Scientist: How does a nanobody hold on to a surface of strands and loops where greasy side chains lie among charged ones? It has to cover the former without burying the latter unpaired. The target is a Rieske domain-containing protein from unclassified Mycoplasmatota.

The target sequence is: MLQYACDLSTLQSKNKVRLMINNRPVLLVISDGLPFAIADKCPHQGYSLFTGKYDNGIIACKEHGLQIDVRTGKIVNPLKAAALRMDESEHTIKTYELFVENDKVYFVL

The starting nanobody is: QVQLVESGGGLVQAEGSLRLSCLVSGDVSSLNNVGWYRQAPGKQREFVARIYWGDYKEYADSVRGRFTISKDNSKKTLYLQMGSLQPEDTAVYYCRLIRRRIYWGQGTQVTVSS

Predicted complex (target, then binder):
Amino acid sequence: MLQYACDLSTLQSKNKVRLMINNRPVLLVISDGLPFAIADKCPHQGYSLFTGKYDNGIIACKEHGLQIDVRTGKIVNPLKAAALRMDESEHTIKTYELFVENDKVYFVL
Amino acid sequence: QVQLVESGGGLVQAEGSLRLSCLVSGDVSSLNNVGWYRQAPGKQREFVARIYWGDYKEYADSVRGRFTISKDNSKKTLYLQMGSLQPEDTAVYYCRLIRRRIYWGQGTQVTVSS
């Protein structure tokens, strides 16, 4: 099922957008001109990632500095995760597949 | 009306190789959003590999370095080259295309014996 998210041009202009899918917050971002989507929930303590620093494919959680690859949902600074005593199961957050057609971005659910 | 037909599955020994094909028929000019998924008995269908935006390739961690996705737009065919096969790769493999809606093939069985 394809579910409309936002216009691609809007996402490209804002670089990141937060929205809700099935009552779950999702962060949409642009990396190298392409859109990506991850759960807007830091895997450590669940804080929103939207307010964190974003630099071309890496979003940093504002609270403890975990860095997540938006393409894979994986933590890319594992020493920080170890210092926070995170379980292996907490090292990946949900990603959402996207499809783009005619300047519209859709979730592939 | 778009149809996807997989082929190339079969029985192979561990460490062996197979090449899957997916022929796309119908009103499709290019293979821009295509991929391979698989489903083992009693498990959910899982992502294997896909091509986004015409060129961008993505692989599941479990197959990265062993599988290669490719396409031939002139033959309207999607391929999956599978190397270093292991018993846990045993599954029905499905091709998928997205164009206005999601299209699935019927699947082809891959069985890897130990």
């Amino acid at each position: 099922m394809l579910q409309y998210a936002c216009d691609l041009s809007t996402l490209q202009s804002k670089n990141k957008v937060r929205l809700m899918i099935n009552n779950r917050p999702v962060l949409l971002v642009i990396s190298d001109g392409l859109p990506f989507a991850i759960a807007d929930k830091c895997p450590h303590q669940g804080y929103s990632l939207f307010t964190g620093k974003y630099d071309n494919g890496i979003i940093a959680c504002k609270e403890h500095g975990l860095q997540i690859d938006v393409r894979t949902g994986k933590i890319v600074n594992p020493l920080k995760a170890a210092a926070l005593r995170m379980d292996e199961s907490e090292h990946t957050i949900k990603t959402y597949e996207l499809f783009v057609e005619n300047d519209k971005v859709y979730f592939v659910l | 009306q778009v149809q996807l037909v997989e082929s190339g599955g079969g029985l192979v020994q561990a460490e062996g190789s197979l090449r899957l094909s997916c022929l796309v028929s119908g009103d499709v000019s290019s293979l821009n959003n295509v991929g391979w998924y698989r489903q083992a008995p009693g498990k959910q269908r899982e992502f294997v590999a896909r091509i986004y935006w015409g060129d961008y390739k993505e692989y599941a961690d479990s197959v990265r370095g062993r599988f290669t996705i490719s396409k031939d737009n002139s033959k309207k065919t999607l391929y999956l080259q599978m190397g270093s096969l292991q018993p846990e790769d045993t599954a029905v493999y499905y091709c998928r295309l997205i164009r206005r809606r999601i299209y699935w093939g019927q699947g082809t069985q891959v069985t890897v014996s130990s």

Colleague: Every structure and binding outcome here comes from a prediction, and none from a measurement. Numbering runs sequentially along each chain, without an antibody scheme. Each design makes substitutions in the template, meaning the best nanobody so far. That is initially the starting sequence, which has no reliably modelled position on the target.

Scientist: What does N33M do in the nanobody's CDR1?

Colleague: It gives a predicted loss. Methionine replaces a small polar amide with a flexible nonpolar chain, but neither version settles on the target, so no contacts explain the difference.

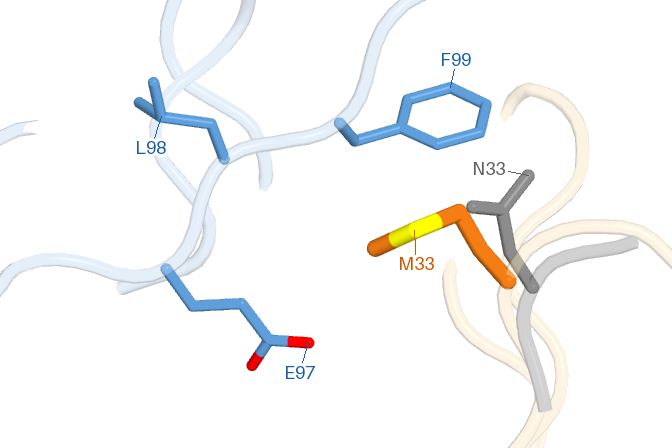
N33M near target E97, L98 and F99, with the old side chain in gray, the new one in orange and target residues in blue. Dashes in these pictures mark polar contacts in a single prediction; only those that persist from model to model count as bonds in the text.

Scientist: And I98V, in CDR3?

Colleague: Predicted binding is about the same. Valine keeps isoleucine's branched, greasy character with one carbon fewer. The placement remains uncertain, and the template stays.

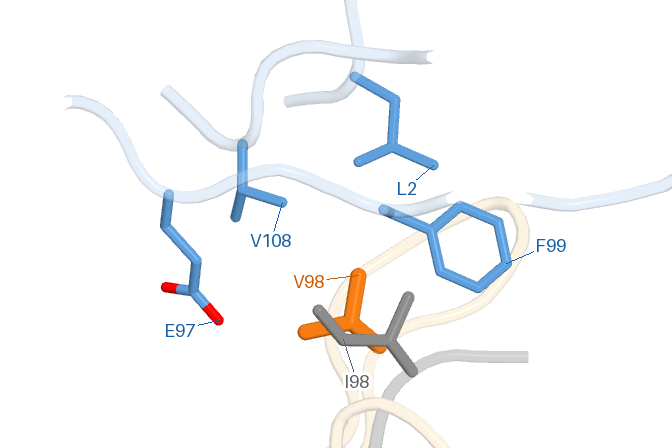
I98V with target L2, E97, F99 and V108.

Scientist: What about R50D+R100K, in CDR2 and CDR3?

Colleague: The pair underperforms in silico. One substitution reverses a charge and the other preserves it, but with no trustworthy pose before or after, I can't assign the loss to either.

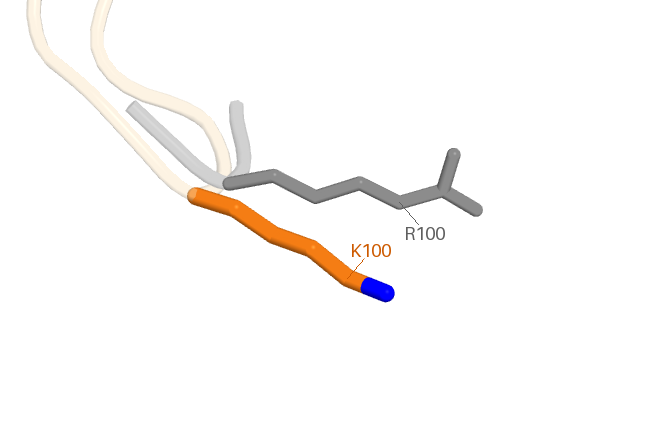
R100K, with the old binder laid onto the new pose and no target residue close enough to draw.

Scientist: How does G54R fare in CDR2?

Colleague: It brings a large predicted gain and becomes the template. The nanobody now has a credible pose, in which R54 rests against target L34. Arginine has a hydrocarbon stem beneath its charged tip, so it can plausibly cover a leucine while keeping the charge in water. Replacing glycine may also steady the loop.

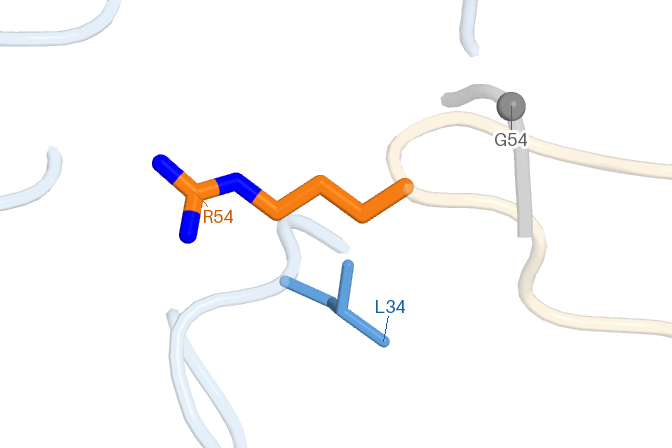
G54R beside target L34, with the old binder laid onto the new pose.

Scientist: With R54 in place, what comes of W53Y+I98V?

Colleague: The modelled interaction gets stronger, and both substitutions carry forward. Y53 covers the same nonpolar patch as tryptophan did: target L8, L34, P35 and V100. V98 stays against target F99 and V108 but no longer reaches L2, while the nanobody's Y52 gains contact with target F36. Slimmer side chains may let the loops seat better, though the credit can't be divided between them.

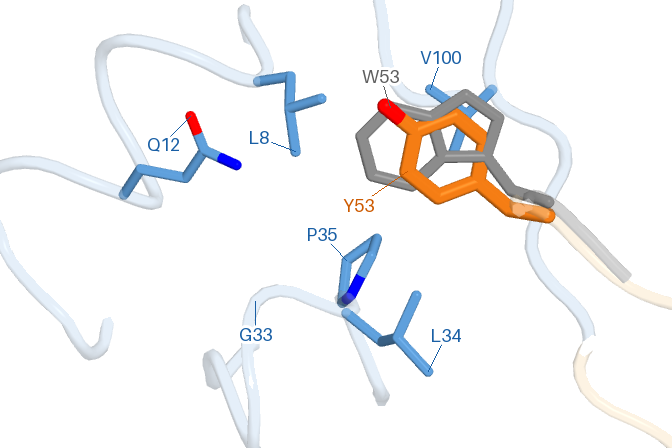
W53Y among target L8, L34, P35 and V100.

Scientist: R50K keeps the positive charge. How does it compare?

Colleague: Predicted binding is weaker. R50 both forms a salt bridge with target E97 and lies against it, whereas lysine keeps only the salt bridge. I infer that arginine's broad, flat guanidinium group supplies a fit that charge alone doesn't.

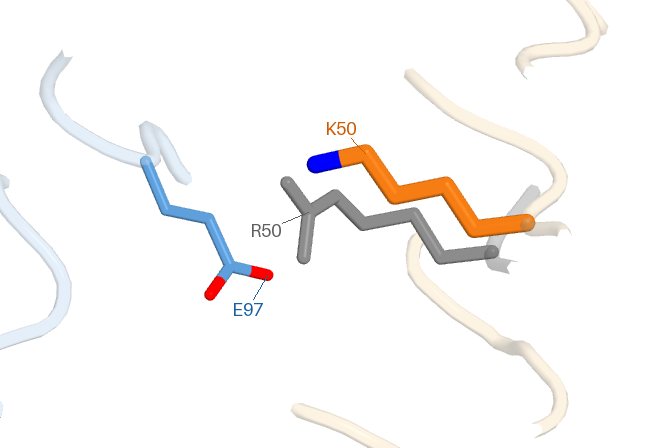
R50K beside target E97.

Scientist: What happens with Y53S+R100T?

Colleague: There is a large predicted loss. Serine retains contact with target L34 but gives up L8, P35 and V100, and the nanobody's Y56 loses a hydrogen bond to target R71. R100 only grazes target L2, and threonine merely brushes L2, F99 and E101. Uncovering the nonpolar patch looks the likelier cause, but this pair doesn't isolate it.

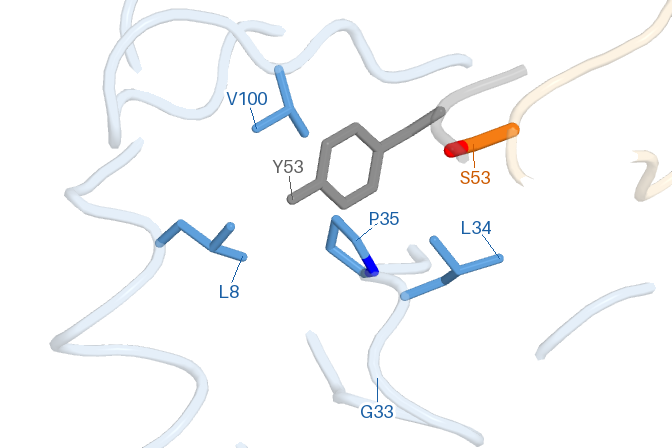
Y53S with target L8, L34, P35 and V100.

Scientist: And V98N+I102R, both in CDR3?

Colleague: The modelled interaction gets much weaker, and the pose becomes unreliable. In the template, V98 sits against target F99 and V108, and I102 lightly touches target M1 and V108. Putting an amide and a charge there probably strips them of water without offering partners in return. Either or both could be responsible.

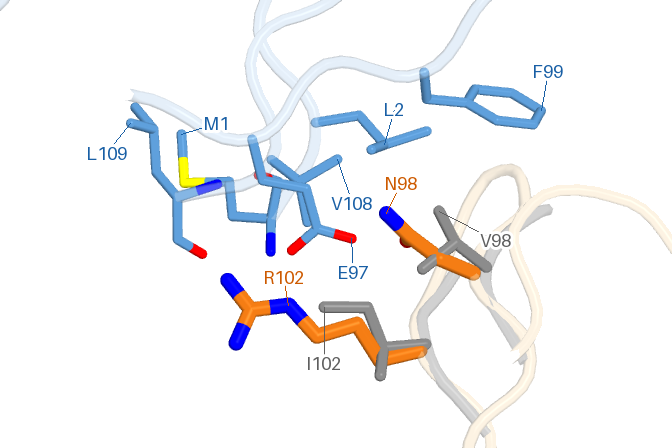
V98N+I102R laid onto the earlier design's pose, near target M1, L2, F99 and V108.

Scientist: What does I102F do by itself?

Colleague: It is predicted to be harmful. Phenylalanine makes fuller contact with target V108 than isoleucine does, though the slight touch on M1 disappears. The contacts don't really explain the loss, and evidently a bigger greasy group is no guarantee of a predicted gain.

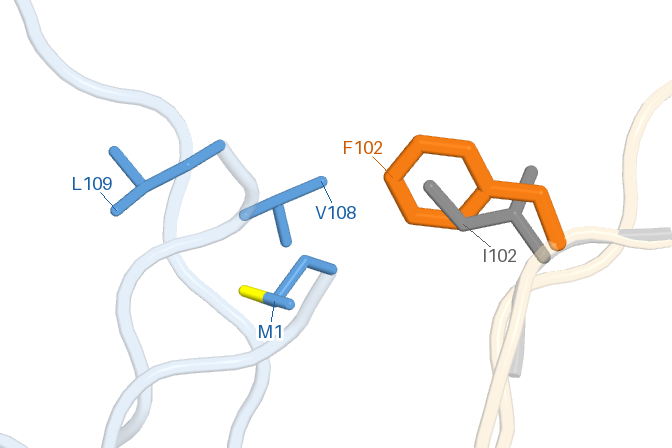
I102F near target M1, V108 and L109.

Scientist: How about Y53W+R54D?

Colleague: Predicted binding is far weaker. No dependable pose remains to preserve Y53's hold on the nonpolar patch or R54's on target L34. Tryptophan has occupied that patch in an earlier template, which makes me suspect aspartate. It is too short to offer much hydrocarbon and would bring a negative charge near target D32. That is an inference, since both positions change.

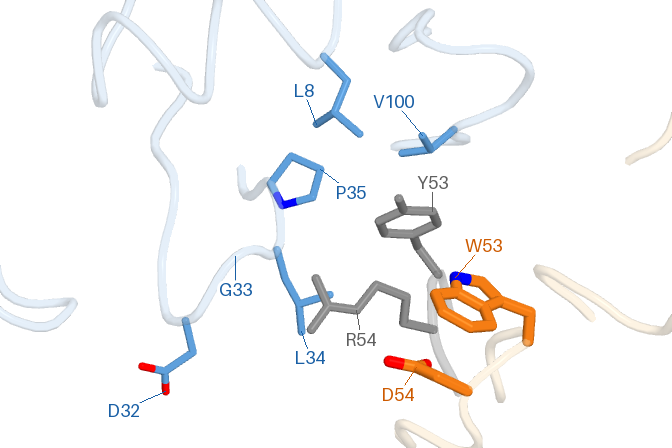
Y53W+R54D laid onto the earlier design's pose, with target L8, D32, L34, P35 and V100.

Scientist: What is the result for R54P?

Colleague: It underperforms badly in silico. Proline still touches target L34, as arginine does, but the neighbouring Y53 loses contact with target P35. So touching L34 isn't enough. Proline restricts the backbone and removes both its amide hydrogen and the side-chain charge, which may leave CDR2 poorly seated.

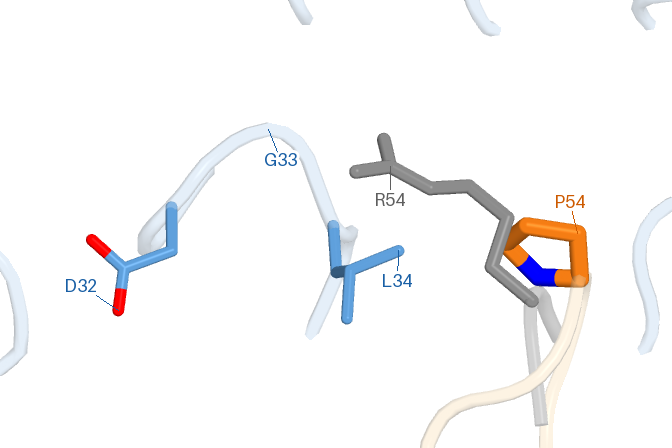
R54P beside target D32, G33 and L34.

Scientist: And N33W+R54H?

Colleague: Together they produce a large predicted loss. N33 contacts target F99, and tryptophan extends that to L98 and V100, while H54 stays against target L34. However, the nanobody's Y52 loses its hydrogen bond to the backbone of target P35, along with its contacts with P35 and F36. The bulky indole may displace CDR2, or histidine may be a poor stand-in for arginine.

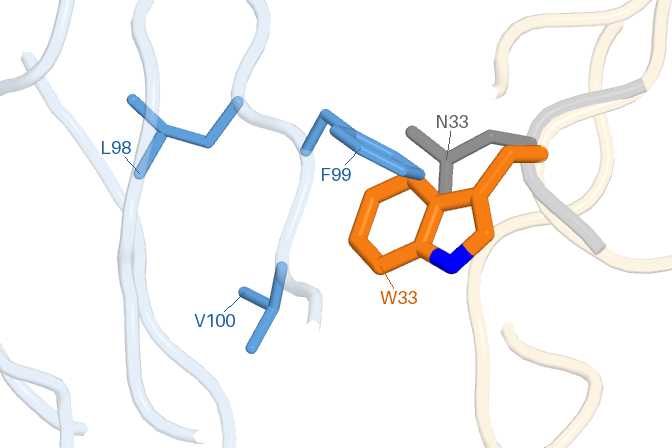
N33W against target L98, F99 and V100.

Scientist: Where does Y52L+V98I leave us?

Colleague: The modelled interaction is much weaker. Y52 hydrogen-bonds to the backbone of target P35 and lies against P35, F36 and L98, whereas leucine only skims target E97 and L98. Y53 also loses P35. I98 keeps target F99 and V108 and adds L2. The lost contacts cluster in CDR2, which suggests a disturbed loop, but doesn't establish that tyrosine is required at 52.

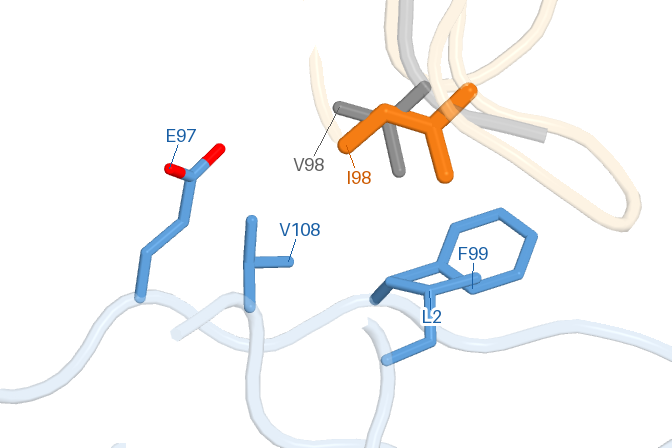
V98I with target L2, E97, F99 and V108.

Scientist: What do you see for N33H+Y52V?

Colleague: This pair outperforms the template in silico and replaces it. H33 keeps asparagine's contact with target F99 and adds hydrogen bonds to the backbone of target L98 and V100. V52 gives up the tyrosine's hydrogen bond and packing, and makes no lasting target contact, so Y52 is dispensable in this combination. Exposed backbone groups on a strand are good partners for an imidazole, and a smaller neighbour may give it room. Neither substitution appears alone, so the predicted gain belongs to the pair.

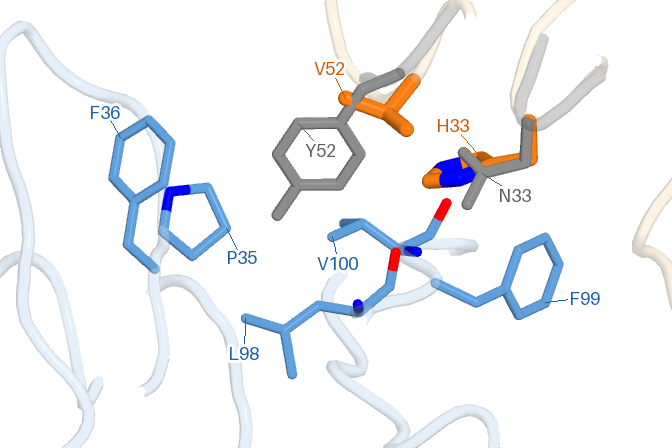
N33H+Y52V with target P35, F36, L98, F99 and V100.

Scientist: On that template, what does Y53S do alone?

Colleague: Predicted binding is weaker. The tyrosine spans target L8, L34, P35 and V100, while serine hardly reaches even L34. The nanobody's R54 comes away from L34 as well. With the substitution isolated, we have better grounds to infer that the ring both covers the patch and helps position its neighbour.

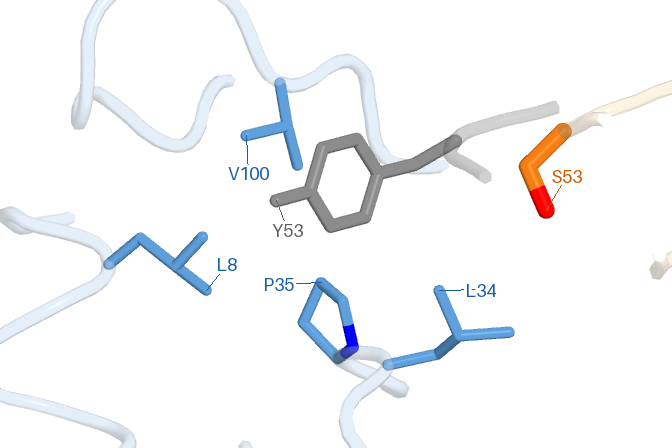
Y53S facing target L8, L34, P35 and V100.

Scientist: How does K57P+V98I turn out?

Colleague: It is predicted to be harmless, with no real gain, so the template stands. Position 57, in CDR2, makes no persistent target contact as lysine or proline. I98 adds target L2 to F99 and V108. Meanwhile H33 trades its backbone hydrogen bonds with target L98 and V100 for a hydrogen bond and packing with target E97. These changes may offset one another, or each may matter little.

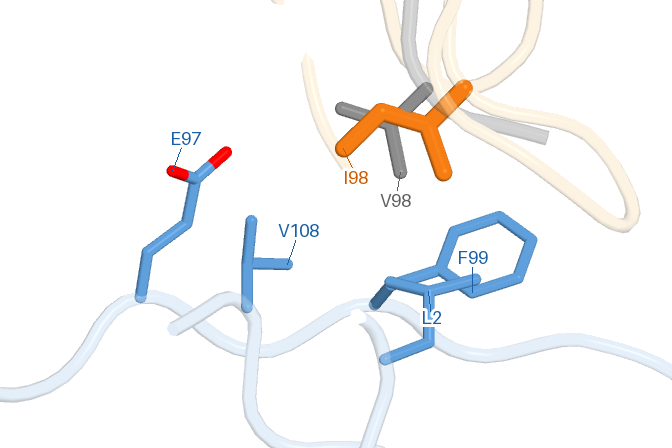
V98I near target L2, E97, F99 and V108.

Scientist: And Y53W+R54G?

Colleague: That gives a predicted loss. Tryptophan keeps target L34, P35 and V100 but exchanges L8 for F36. In this template R54 lies against target L34 and hydrogen-bonds to the backbone of target G33, and glycine does neither. H33 again shifts from the target backbone to E97, and V98 picks up target L2. Losing arginine plausibly matters, given the earlier predicted gain from G54R alone, though tryptophan may contribute.

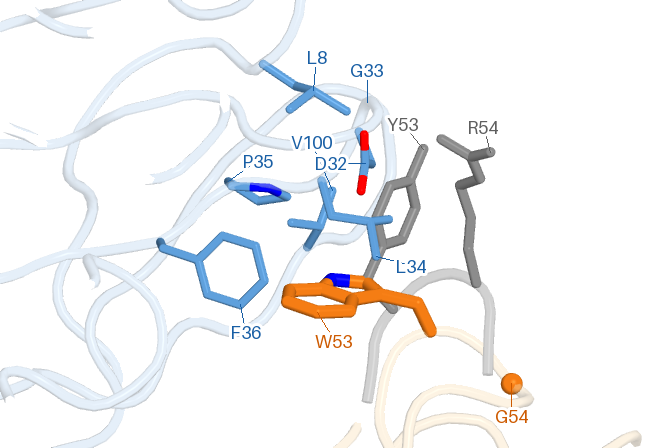
Y53W+R54G with target L8, G33, L34, P35, F36 and V100.

Scientist: What about R50S+V98L?

Colleague: The modelled interaction gets far weaker, and the nanobody can no longer be placed with confidence. Serine can't reproduce R50's salt bridge with target E97. Leucine is greasy like V98 but branches farther from the backbone, so it may fit target F99 and V108 differently. The predicted loss with R50K makes position 50 a suspect, without clearing leucine.

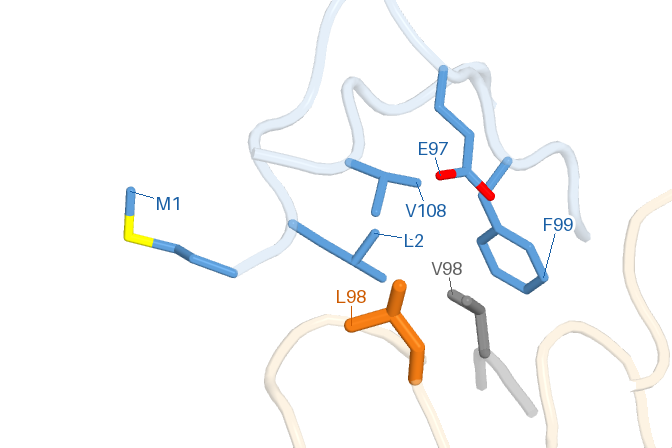
V98L near target L2, E97, F99 and V108.

Scientist: Which design is best overall?

Colleague: The one carrying N33H+Y52V+W53Y+G54R+I98V. Its predicted binding is far stronger than the starting nanobody's, and its interface is modelled with confidence.

Its sequence is: QVQLVESGGGLVQAEGSLRLSCLVSGDVSSLNHVGWYRQAPGKQREFVARIVYRDYKEYADSVRGRFTISKDNSKKTLYLQMGSLQPEDTAVYYCRLVRRRIYWGQGTQVTVSS

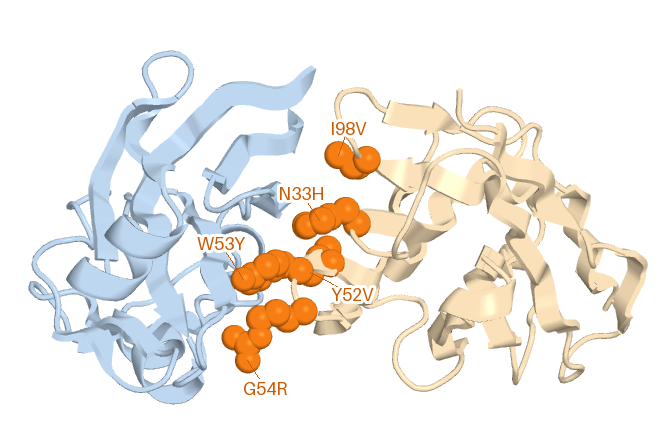
The whole final complex, with the target in pale blue, the binder in pale orange and side chains that differ from the start as orange spheres.

Scientist: So what does this target want from a binder?

Colleague: The predictions favor nonpolar cover supported by well-placed polar partners. In CDR2, that means an aromatic ring at 53, with tyrosine the best supported, over target L8, L34, P35 and V100. Beside it they favor arginine at 54, lying along target L34 and bonding to the G33 backbone. In CDR1, histidine at 33, paired with valine at 52, reaches the backbone of target L98 and V100. In CDR3, valine or isoleucine at 98 suits target F99 and V108.

Target E97 takes salt bridges from the nanobody's R50 and R96, and arginine outperforms lysine at 50 in silico. The nanobody's Y56 also rests on target L34 and F36, and its framework D61 pairs with target K74, although no design probes 56, 61 or 96.

The predictions argue against serine at 53, proline or glycine at 54, lysine at 50 and phenylalanine at 102. Less certainly, because they appear only in pairs, they disfavor aspartate or histidine at 54, aspartate or serine at 50, tryptophan at 33, leucine at 52, asparagine or leucine at 98, and arginine at 102. Above all, they favor keeping CDR2 seated on the patch around target L34 and P35 over adding bulk to gain contacts elsewhere.